A protein surface that mixes carboxylates with small nonpolar side chains poses an awkward chemical problem. Covering the nonpolar groups is favorable, but it can also strip water from the charges beside them, and a binder has to make up that cost. The target here, a lipoyl-binding domain-containing protein from Actinomycetota, had such a surface, and the binder was an 81-residue minibinder.

Target sequence: MAEITFALPDLGEGLQEATVLEWLVAEGDFVERNAPLVEVETTKSAVELPSPQSGTISRFHADEGATLEVGAPLITFTVSDDQAGIVGTVPVEEAPARRVRLRLPED

Starting binder sequence: SSFPLKGTAVFAAKNAEEAIRRLKAYARENGYEAEGEPIGRTRDGKIRFIIRLYGFKSMEEMRAMKARLRAVAERIEREQQ

Folding the sequences together gives this model.
């Protein structure tokens, strides 16, 4: 089992931030890749953000109503050995201790 | 004048196919186009799914319809226990 944290992705059109309108999944849910995770509002529209990977939702890094910049942590998944392979690689995770986590902020 | 708004509501059920069918039918009986799809699984073994609704004239109308859908979904969940 590995934890993978994904950031708010590039939204295109020069957009630098978005506000969380509604989480469409709950902590503990298993979701498939491309399943809608969250509806966010930009200056231009409301959009659904798809899951970048299949996995179990570990935690959200923003509450509904919060505004995040592109690159800020958005959601952490737990992936099983079947879905991540057994090697435990974390392809897009930044240093996990840079923000509040289930563990210390920095080691 | 008015403009159509989309509303997305999220639910869970043991039999998601039945729940999606019934919730879409309820929405259509109330005058809204509806789509539904499974999106995941809950910790306790239910299927997480969404219902997308179209045709709202205001946010108030959308919010009210989502609340009614939630009540119907709770009844369906109790029936499926």
């Amino acid at each position: 089992m590995a934890e993978i944290t994904f950031a708010l992705p590039d939204l295109g059109e020069g957009l630098q931030e978005a506000t969380v309108l509604e989480w469409l999944v709950a902590e503990g849910d298993f979701v498939e890749r491309n399943a809608p995770l969250v509806e966010v509002e930009t200056t231009k529209s409301a959009v659904e953000l798809p899951s970048p990977q299949s996995g179990t939702i570990s935690r959200f890094h923003a509450d509904e109503g919060a505004t995040l910049e592109v690159g800020a942590p958005l959601i952490t998944f737990t992936v099983s050995d079947d879905q991540a392979g057994i090697v435990g690689t974390v392809p897009v995770e930044e240093a996990p201790a840079r923000r509040v986590r289930l563990r210390l902020p920095e080691d | 004048s008015s403009f159509p708004l989309k509303g997305t509501a999220v639910f869970a059920a043991k039999n998601a196919e039945e729940a999606i069918r019934r919730l879409k039918a309820y929405a259509r009986e109330n005058g809204y186009e509806a789509e539904g799809e499974p999106i995941g699984r809950t910790r306790d073994g239910k299927i997480r799914f969404i219902i997308r609704l179209y045709g709202f004239k205001s946010m108030e109308e959308m919010r009210a319809m989502k609340a009614r859908l939630r009540a119907v979904a709770e009844r369906i969940e109790r029936e499926q226990q």

Every structure and effect below comes from a computer model's assessment of the interface, not from measurement. A script chose the edits, which were always to the binder, and each trial was built on and compared with the best design so far. At first that was the starting design, which the model could not place on the target with confidence.

Trial 1 combined T8→V, G40→D and R48→P, one in each of the binder's three strands, and predicted binding was reduced. Neither version had a reliable placement, so there were no contacts to compare. Proline lacks the backbone NH that strands use to pair, which may have mattered, but the three edits could not be separated.

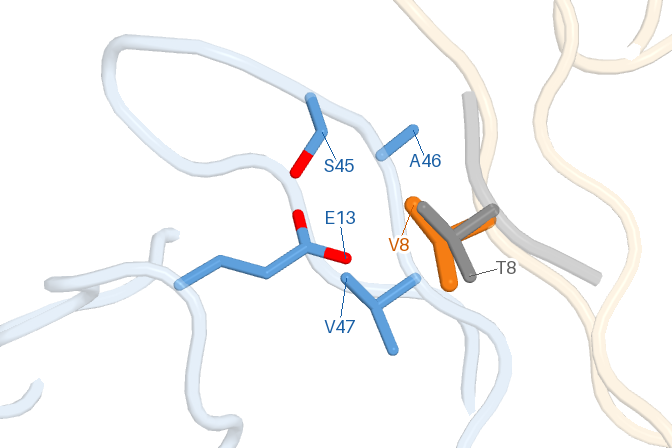
The binder's T8→V edit near target E13, S45, A46 and V47, with the old side chain in gray, the new one in orange and target residues in blue. These views use one predicted model apiece and draw its polar contacts as dashes; a bond that most other predictions lack is treated as absent in the text.

In trial 2, K6→N and T8→N in the first strand, together with R48→K in the third, were expected to hurt. The set removed a positive charge and replaced a strand-friendly threonine with asparagine. The binder's position remained uncertain, so no particular interaction could be blamed.

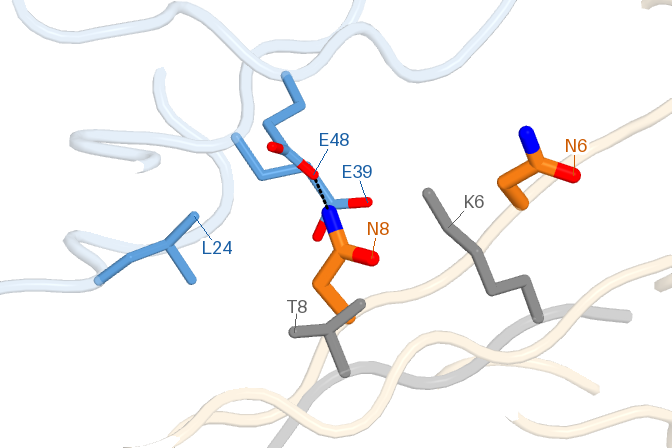
The binder's T8→N and K6→N edits with target L24, E39 and E48.

Trial 3 tested R52→F alone, in the third strand, and the variant was predicted to bind more weakly. An aromatic ring had replaced a flexible cation, which could plausibly be a poor trade against an acidic target, though there was no dependable pose to confirm it.

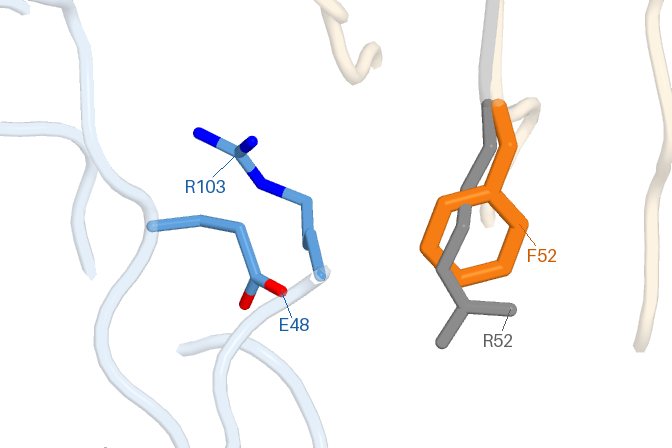
The binder's R52→F edit with target E48 and R103.

Trial 4 made the gentler edit R52→K, and predicted binding was reduced. Lysine kept the charge, so charge alone could not account for the preference at this position. Arginine's longer reach and broader hydrogen-bonding group may have counted, but the placement was still unresolved.

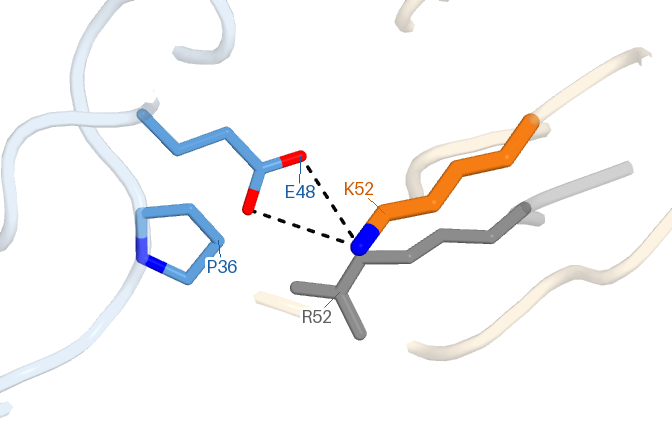
The binder's R52→K edit with target P36 and E48.

With R52→M in trial 5, the binder was again predicted to bind more weakly, and again had no trustworthy pose. Methionine offered a long, flexible chain without a polar tip. Arginine had now outperformed aromatic, cationic and neutral flexible replacements, suggesting a role for its guanidinium group.

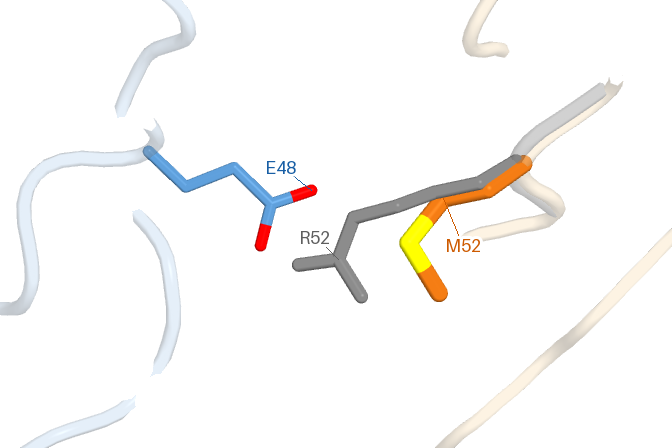
The binder's R52→M edit with target E48.

Trial 6 introduced P4→F in the loop before the first strand, and predicted binding was improved. A confident pose appeared, in which the binder's F4 rested against target P96 and formed a backbone hydrogen bond with target V100. Replacing proline freed a backbone NH and loosened the chain, so the gain may have come from the backbone as much as from the ring. This became the best design so far.

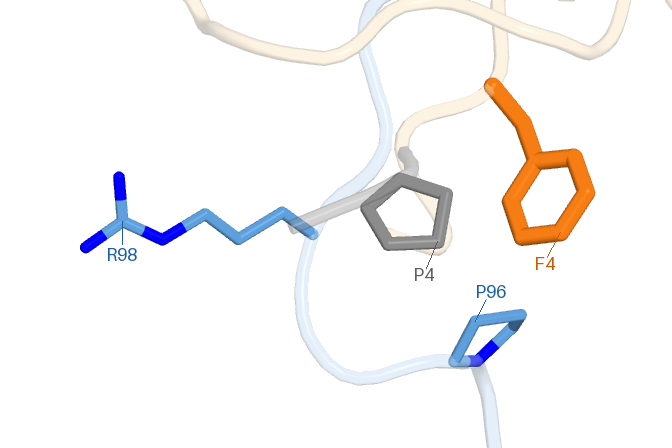
The binder's P4→F edit with target P96 and R98.

Trial 7 brought together K6→E, A9→P and R52→K, a set that was expected to hurt. The binder's K6 had formed salt bridges with target E39 and E48 and backbone hydrogen bonds with V100 and L102, while lying against the like-charged R99. Its replacement merely grazed E39. Binder residue 9, in the first strand, lost a faint contact with target L104, and residue 52 exchanged a salt bridge to target E48 for a place near the positive R98.

The binder also shifted. Its T8 and I39 left target L24 and its R48 left V25, while its V10, I39 and K66 found target L24, A35 and E22, respectively. The lost charge pairs were a likely cost, though no edit was isolated.

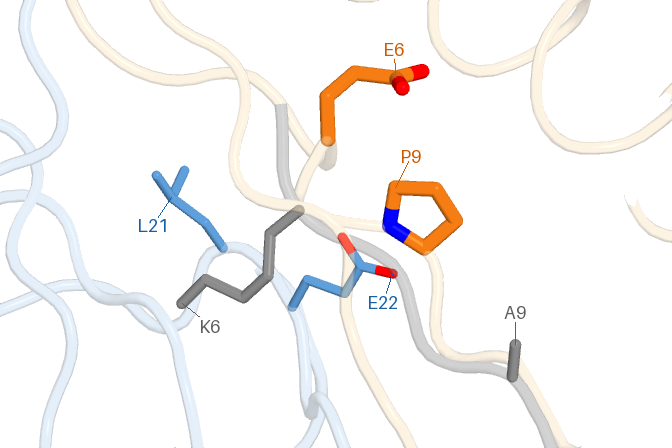
The binder's K6→E and A9→P edits with target L21 and E22.

In trial 8, F3→E in the binder's opening loop reduced predicted binding. The phenylalanine had only brushed target R98, and the glutamate made no lasting contact. The larger changes were elsewhere: as the pose moved, binder K6 lost its bridge to target E39, and binder I39 and R48 both came off target V25. The effect therefore seemed indirect.

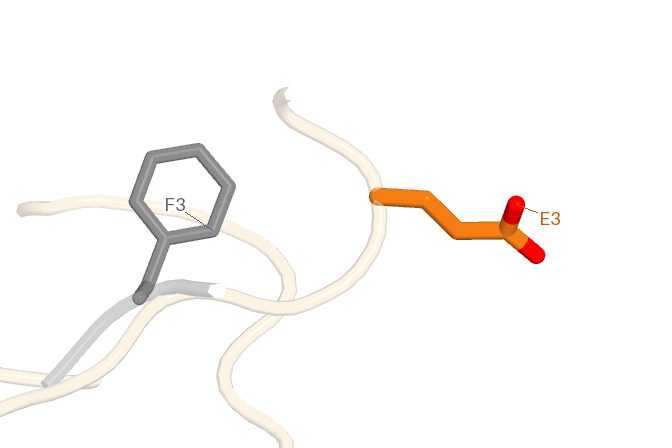
The binder's F3→E edit, with no target residue close enough to be drawn.

Trial 9 made I39→Q, I51→V and E77→D, and the result was predicted to bind much more weakly, with no reliable pose left. The binder's I39, in the second strand, had sat against target L24, V25 and P36. Its I51, in the third strand, and E77, in the second helix, had only skimmed target L104 and P105, respectively. A polar amide on that nonpolar patch was the most plausible cause, although it was not tested alone.

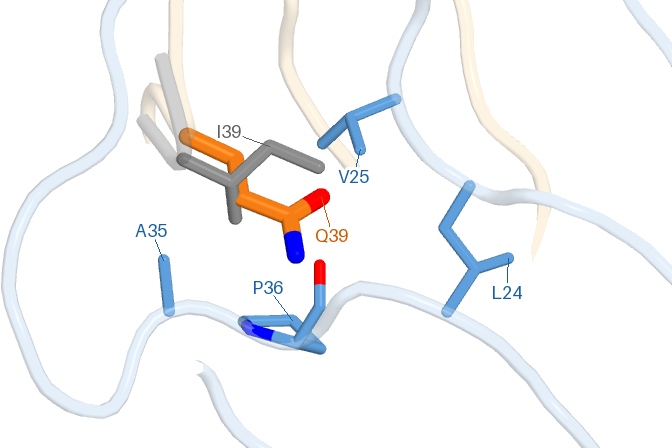
The binder's I39→Q edit with target L24, V25, A35 and P36.

Trial 10 combined F4→I, Y26→F and E37→D, which together were expected to help. The contacts did not explain why. Binder residue 4 gave up its interactions with target P96 and V100, residue 26 in the first helix had no steady contact before or after, and D37 in the second strand gained only a glancing one with target R98. The pose shifted, and all three edits were carried forward in the best design so far. Evidently the aromatic ring at position 4 was dispensable in this setting.

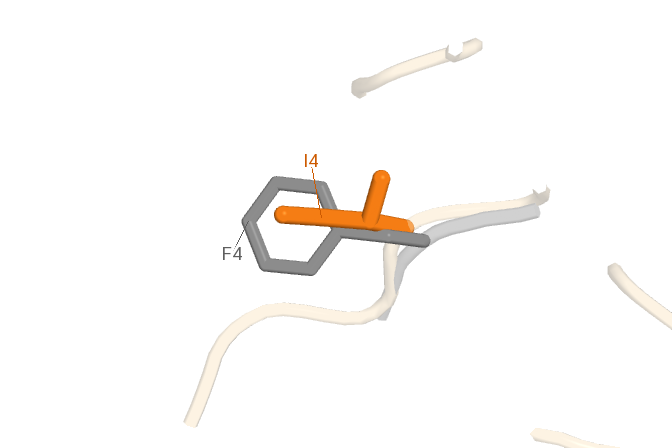
The binder's F4→I edit, with no target residue within drawing range.

For T8→V, R41→W and R48→L in trial 11, predicted binding was sharply reduced, and the model could no longer place the binder. The binder's T8 had lain against target L24. Its R41, in the second strand, had rested on target F30 and hydrogen-bonded to it backbone to backbone, while its R48 had covered V25 and formed a salt bridge with D29. Leucine could not supply that bridge, and tryptophan may have been too bulky beside F30. As a group, greasier side chains did not suit this partly charged surface.

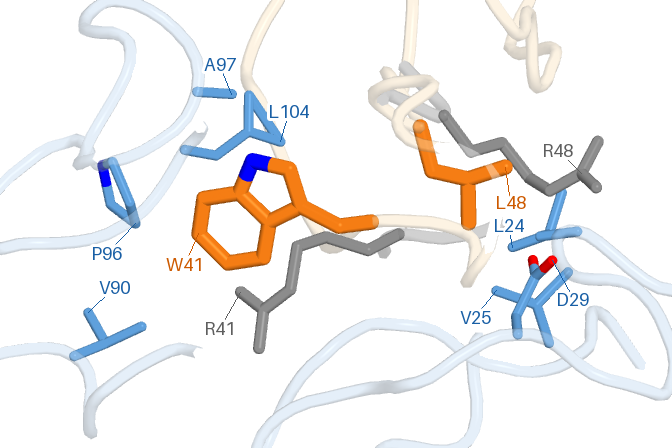
The binder's R41→W and R48→L edits with target residues including L24, V25 and D29.

Trial 12 placed G36→A, I39→V and G40→P along the second strand, and these were expected to hurt badly. No dependable pose survived. Binder G36 had made no steady contact, I39 had covered target L24, V25 and P36, and G40 had lightly touched F30 and V31. Valine may have underfilled the patch, or proline may have distorted the backbone next to binder R41, where it paired with the target.

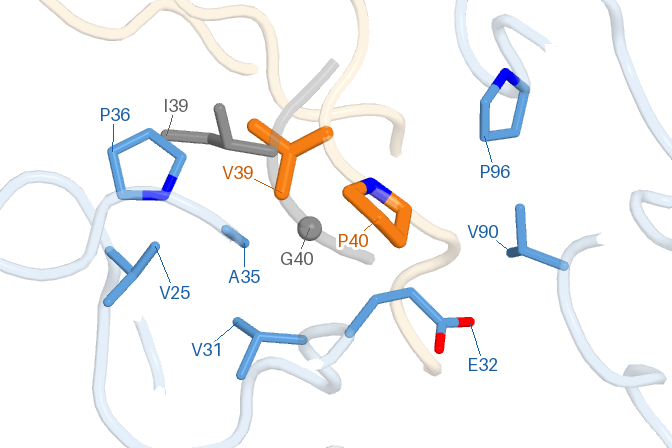
The binder's I39→V and G40→P edits with target residues including V25, V31, A35 and P36.

Trial 13 repeated F3→E on the newer design, and predicted binding was greatly reduced, with the pose becoming uncertain. Binder F3 had no steady target contact here, so the interface offered no direct explanation. The ring may have supported the binder's own structure, or the added negative charge may have been unwelcome near an acidic target. Either would fit both trials of this edit.

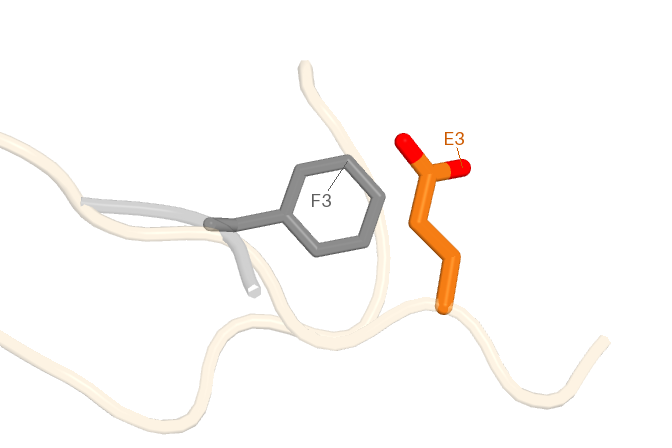
The binder's F3→E edit, shown without target residues because none lay close enough.

In trial 14, the single edit K6→Q gave a binder predicted to bind far more weakly. The lysine had bridged target E39 and E48, and without it there was no convincing placement. Glutamine can donate hydrogen bonds but cannot offset the charge of neighboring carboxylates. This was the cleanest evidence that position 6 benefited from a cation, and it agreed with the earlier sets containing asparagine or glutamate there.

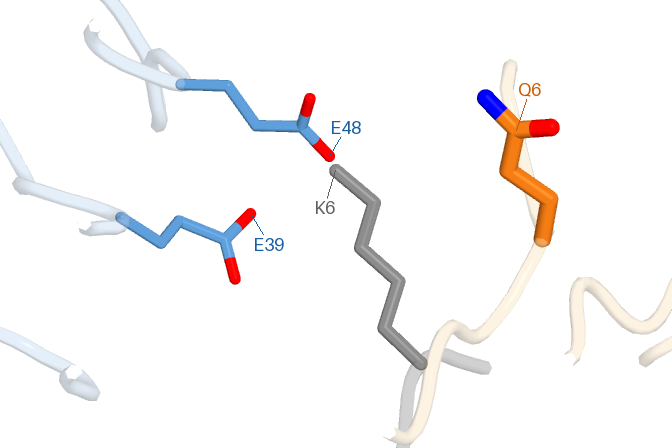
The binder's K6→Q edit with target E39 and E48.

Trial 15 added one methyl group with G40→A, and predicted binding was improved. Where glycine had just skimmed target F30 and V31, alanine packed against D29. The pose adjusted so that binder T8 left target L24 and hydrogen-bonded to E39, binder V10 moved onto L24, and binder R48 lost its packing on V25. Alanine probably filled a small gap and steadied the strand, without the charge of aspartate or the backbone restriction of proline. It was kept in the best design so far.

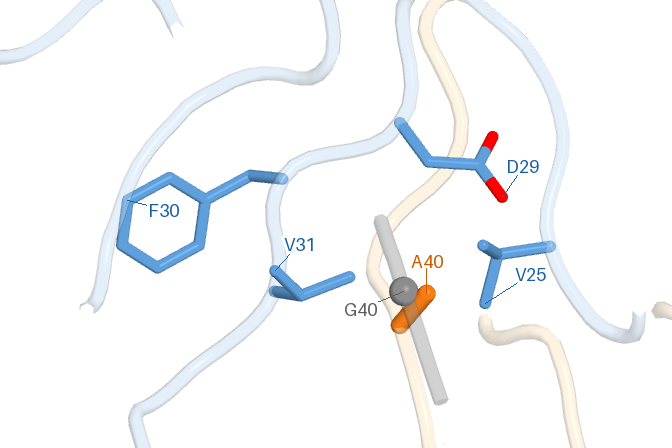
The binder's G40→A edit with target V25, D29, F30 and V31.

With V10→P in the first strand, trial 16 left predicted binding essentially unchanged. Binder residue 10 lost its contact with target L24, but the pose shifted and binder T8 took over, packing on L24 and hydrogen-bonding to its backbone instead of to E39. Binder K66 also gained a salt bridge with target E22. These exchanges apparently balanced out, and the edit was not carried forward.

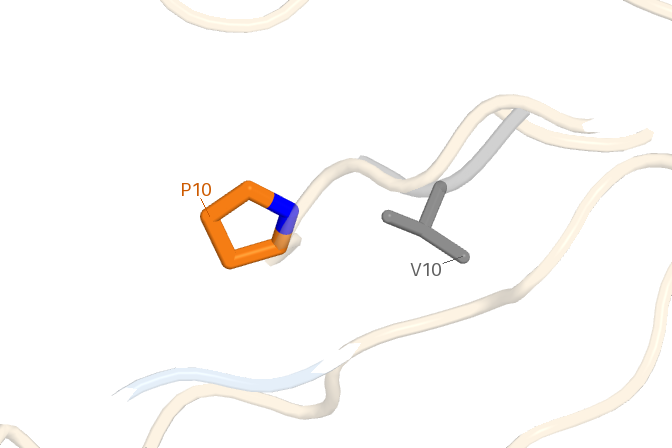
The binder's V10→P edit, with no target residue near enough to show.

Trial 17 reversed a charge with R43→E, in the loop after the second strand, and was expected to hurt. The arginine had lightly touched target G28 and D29. The glutamate packed against G28, but the binder moved and its T8 lost the hydrogen bond to target E39. Bringing a carboxylate near target D29 may have cost more than the closer packing returned.

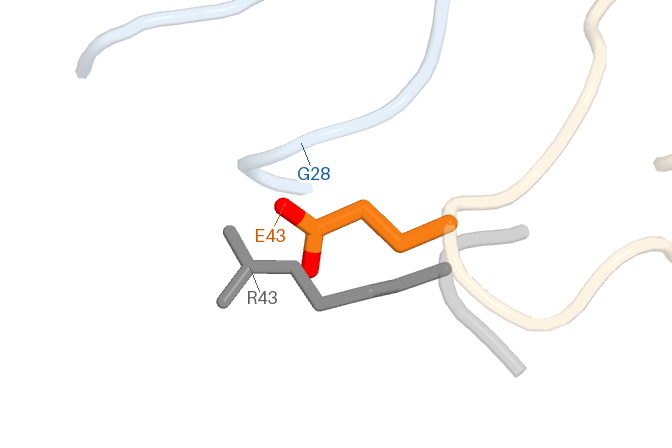
The binder's R43→E edit with target G28.

Trial 18 combined I4→T, V10→F and R48→I, and predicted binding was greatly reduced, leaving no credible pose. Binder I4 had made no steady contact, V10 had rested on target L24, and R48 had paired with target D29. Losing that salt bridge was a reasonable suspect, as was crowding L24 with a large ring, but their effects could not be told apart.

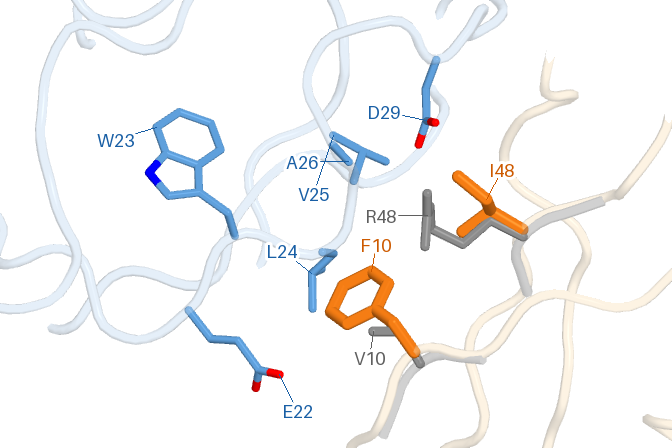
The binder's V10→F and R48→I edits with target residues including L24, V25 and D29.

The best design overall came from trial 15 and carried P4→I, Y26→F, E37→D and G40→A relative to the start. It had a confidently modelled interface and was predicted to bind much more tightly than the starting design.

Final binder sequence: SSFILKGTAVFAAKNAEEAIRRLKAFARENGYEAEGDPIARTRDGKIRFIIRLYGFKSMEEMRAMKARLRAVAERIEREQQ

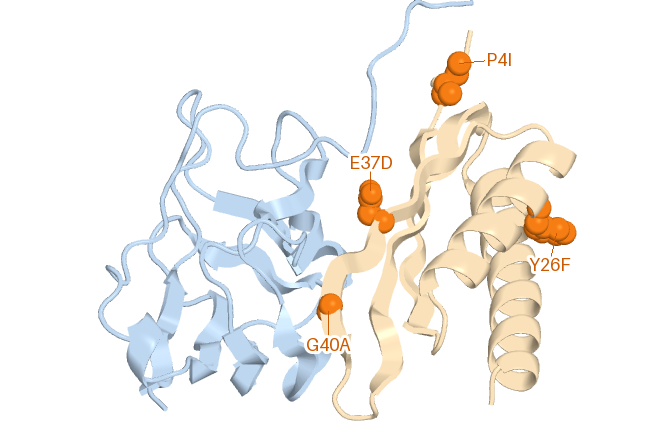
The whole final complex, with the target in pale blue, the binder in pale orange and side chains that differ from the start as orange spheres.

For this target, the predictions favored a binder sheet with a compact nonpolar center. Binder I39 covered target L24, V25 and P36, with I50 and the more replaceable V10 also resting on L24. Beside it, a small alanine at binder position 40 fitted against target D29, and binder R41 packed on target F30 while pairing with its backbone.

Around that center, the predictions favored partners for the target's acids: binder R48 for D29, R52 for E48 and the hydroxyl of T8 for E39. They also favored lysine at binder position 6, which bridged E39 and E48 in earlier poses, and retaining F3 and R43 despite their scant contacts. The edits to avoid were those that neutralized K6, replaced R52 or put glutamate at position 3 or 43. Replacing I39 or R48, or putting proline at position 40, also looked unfavorable, though those edits were only ever tested alongside others.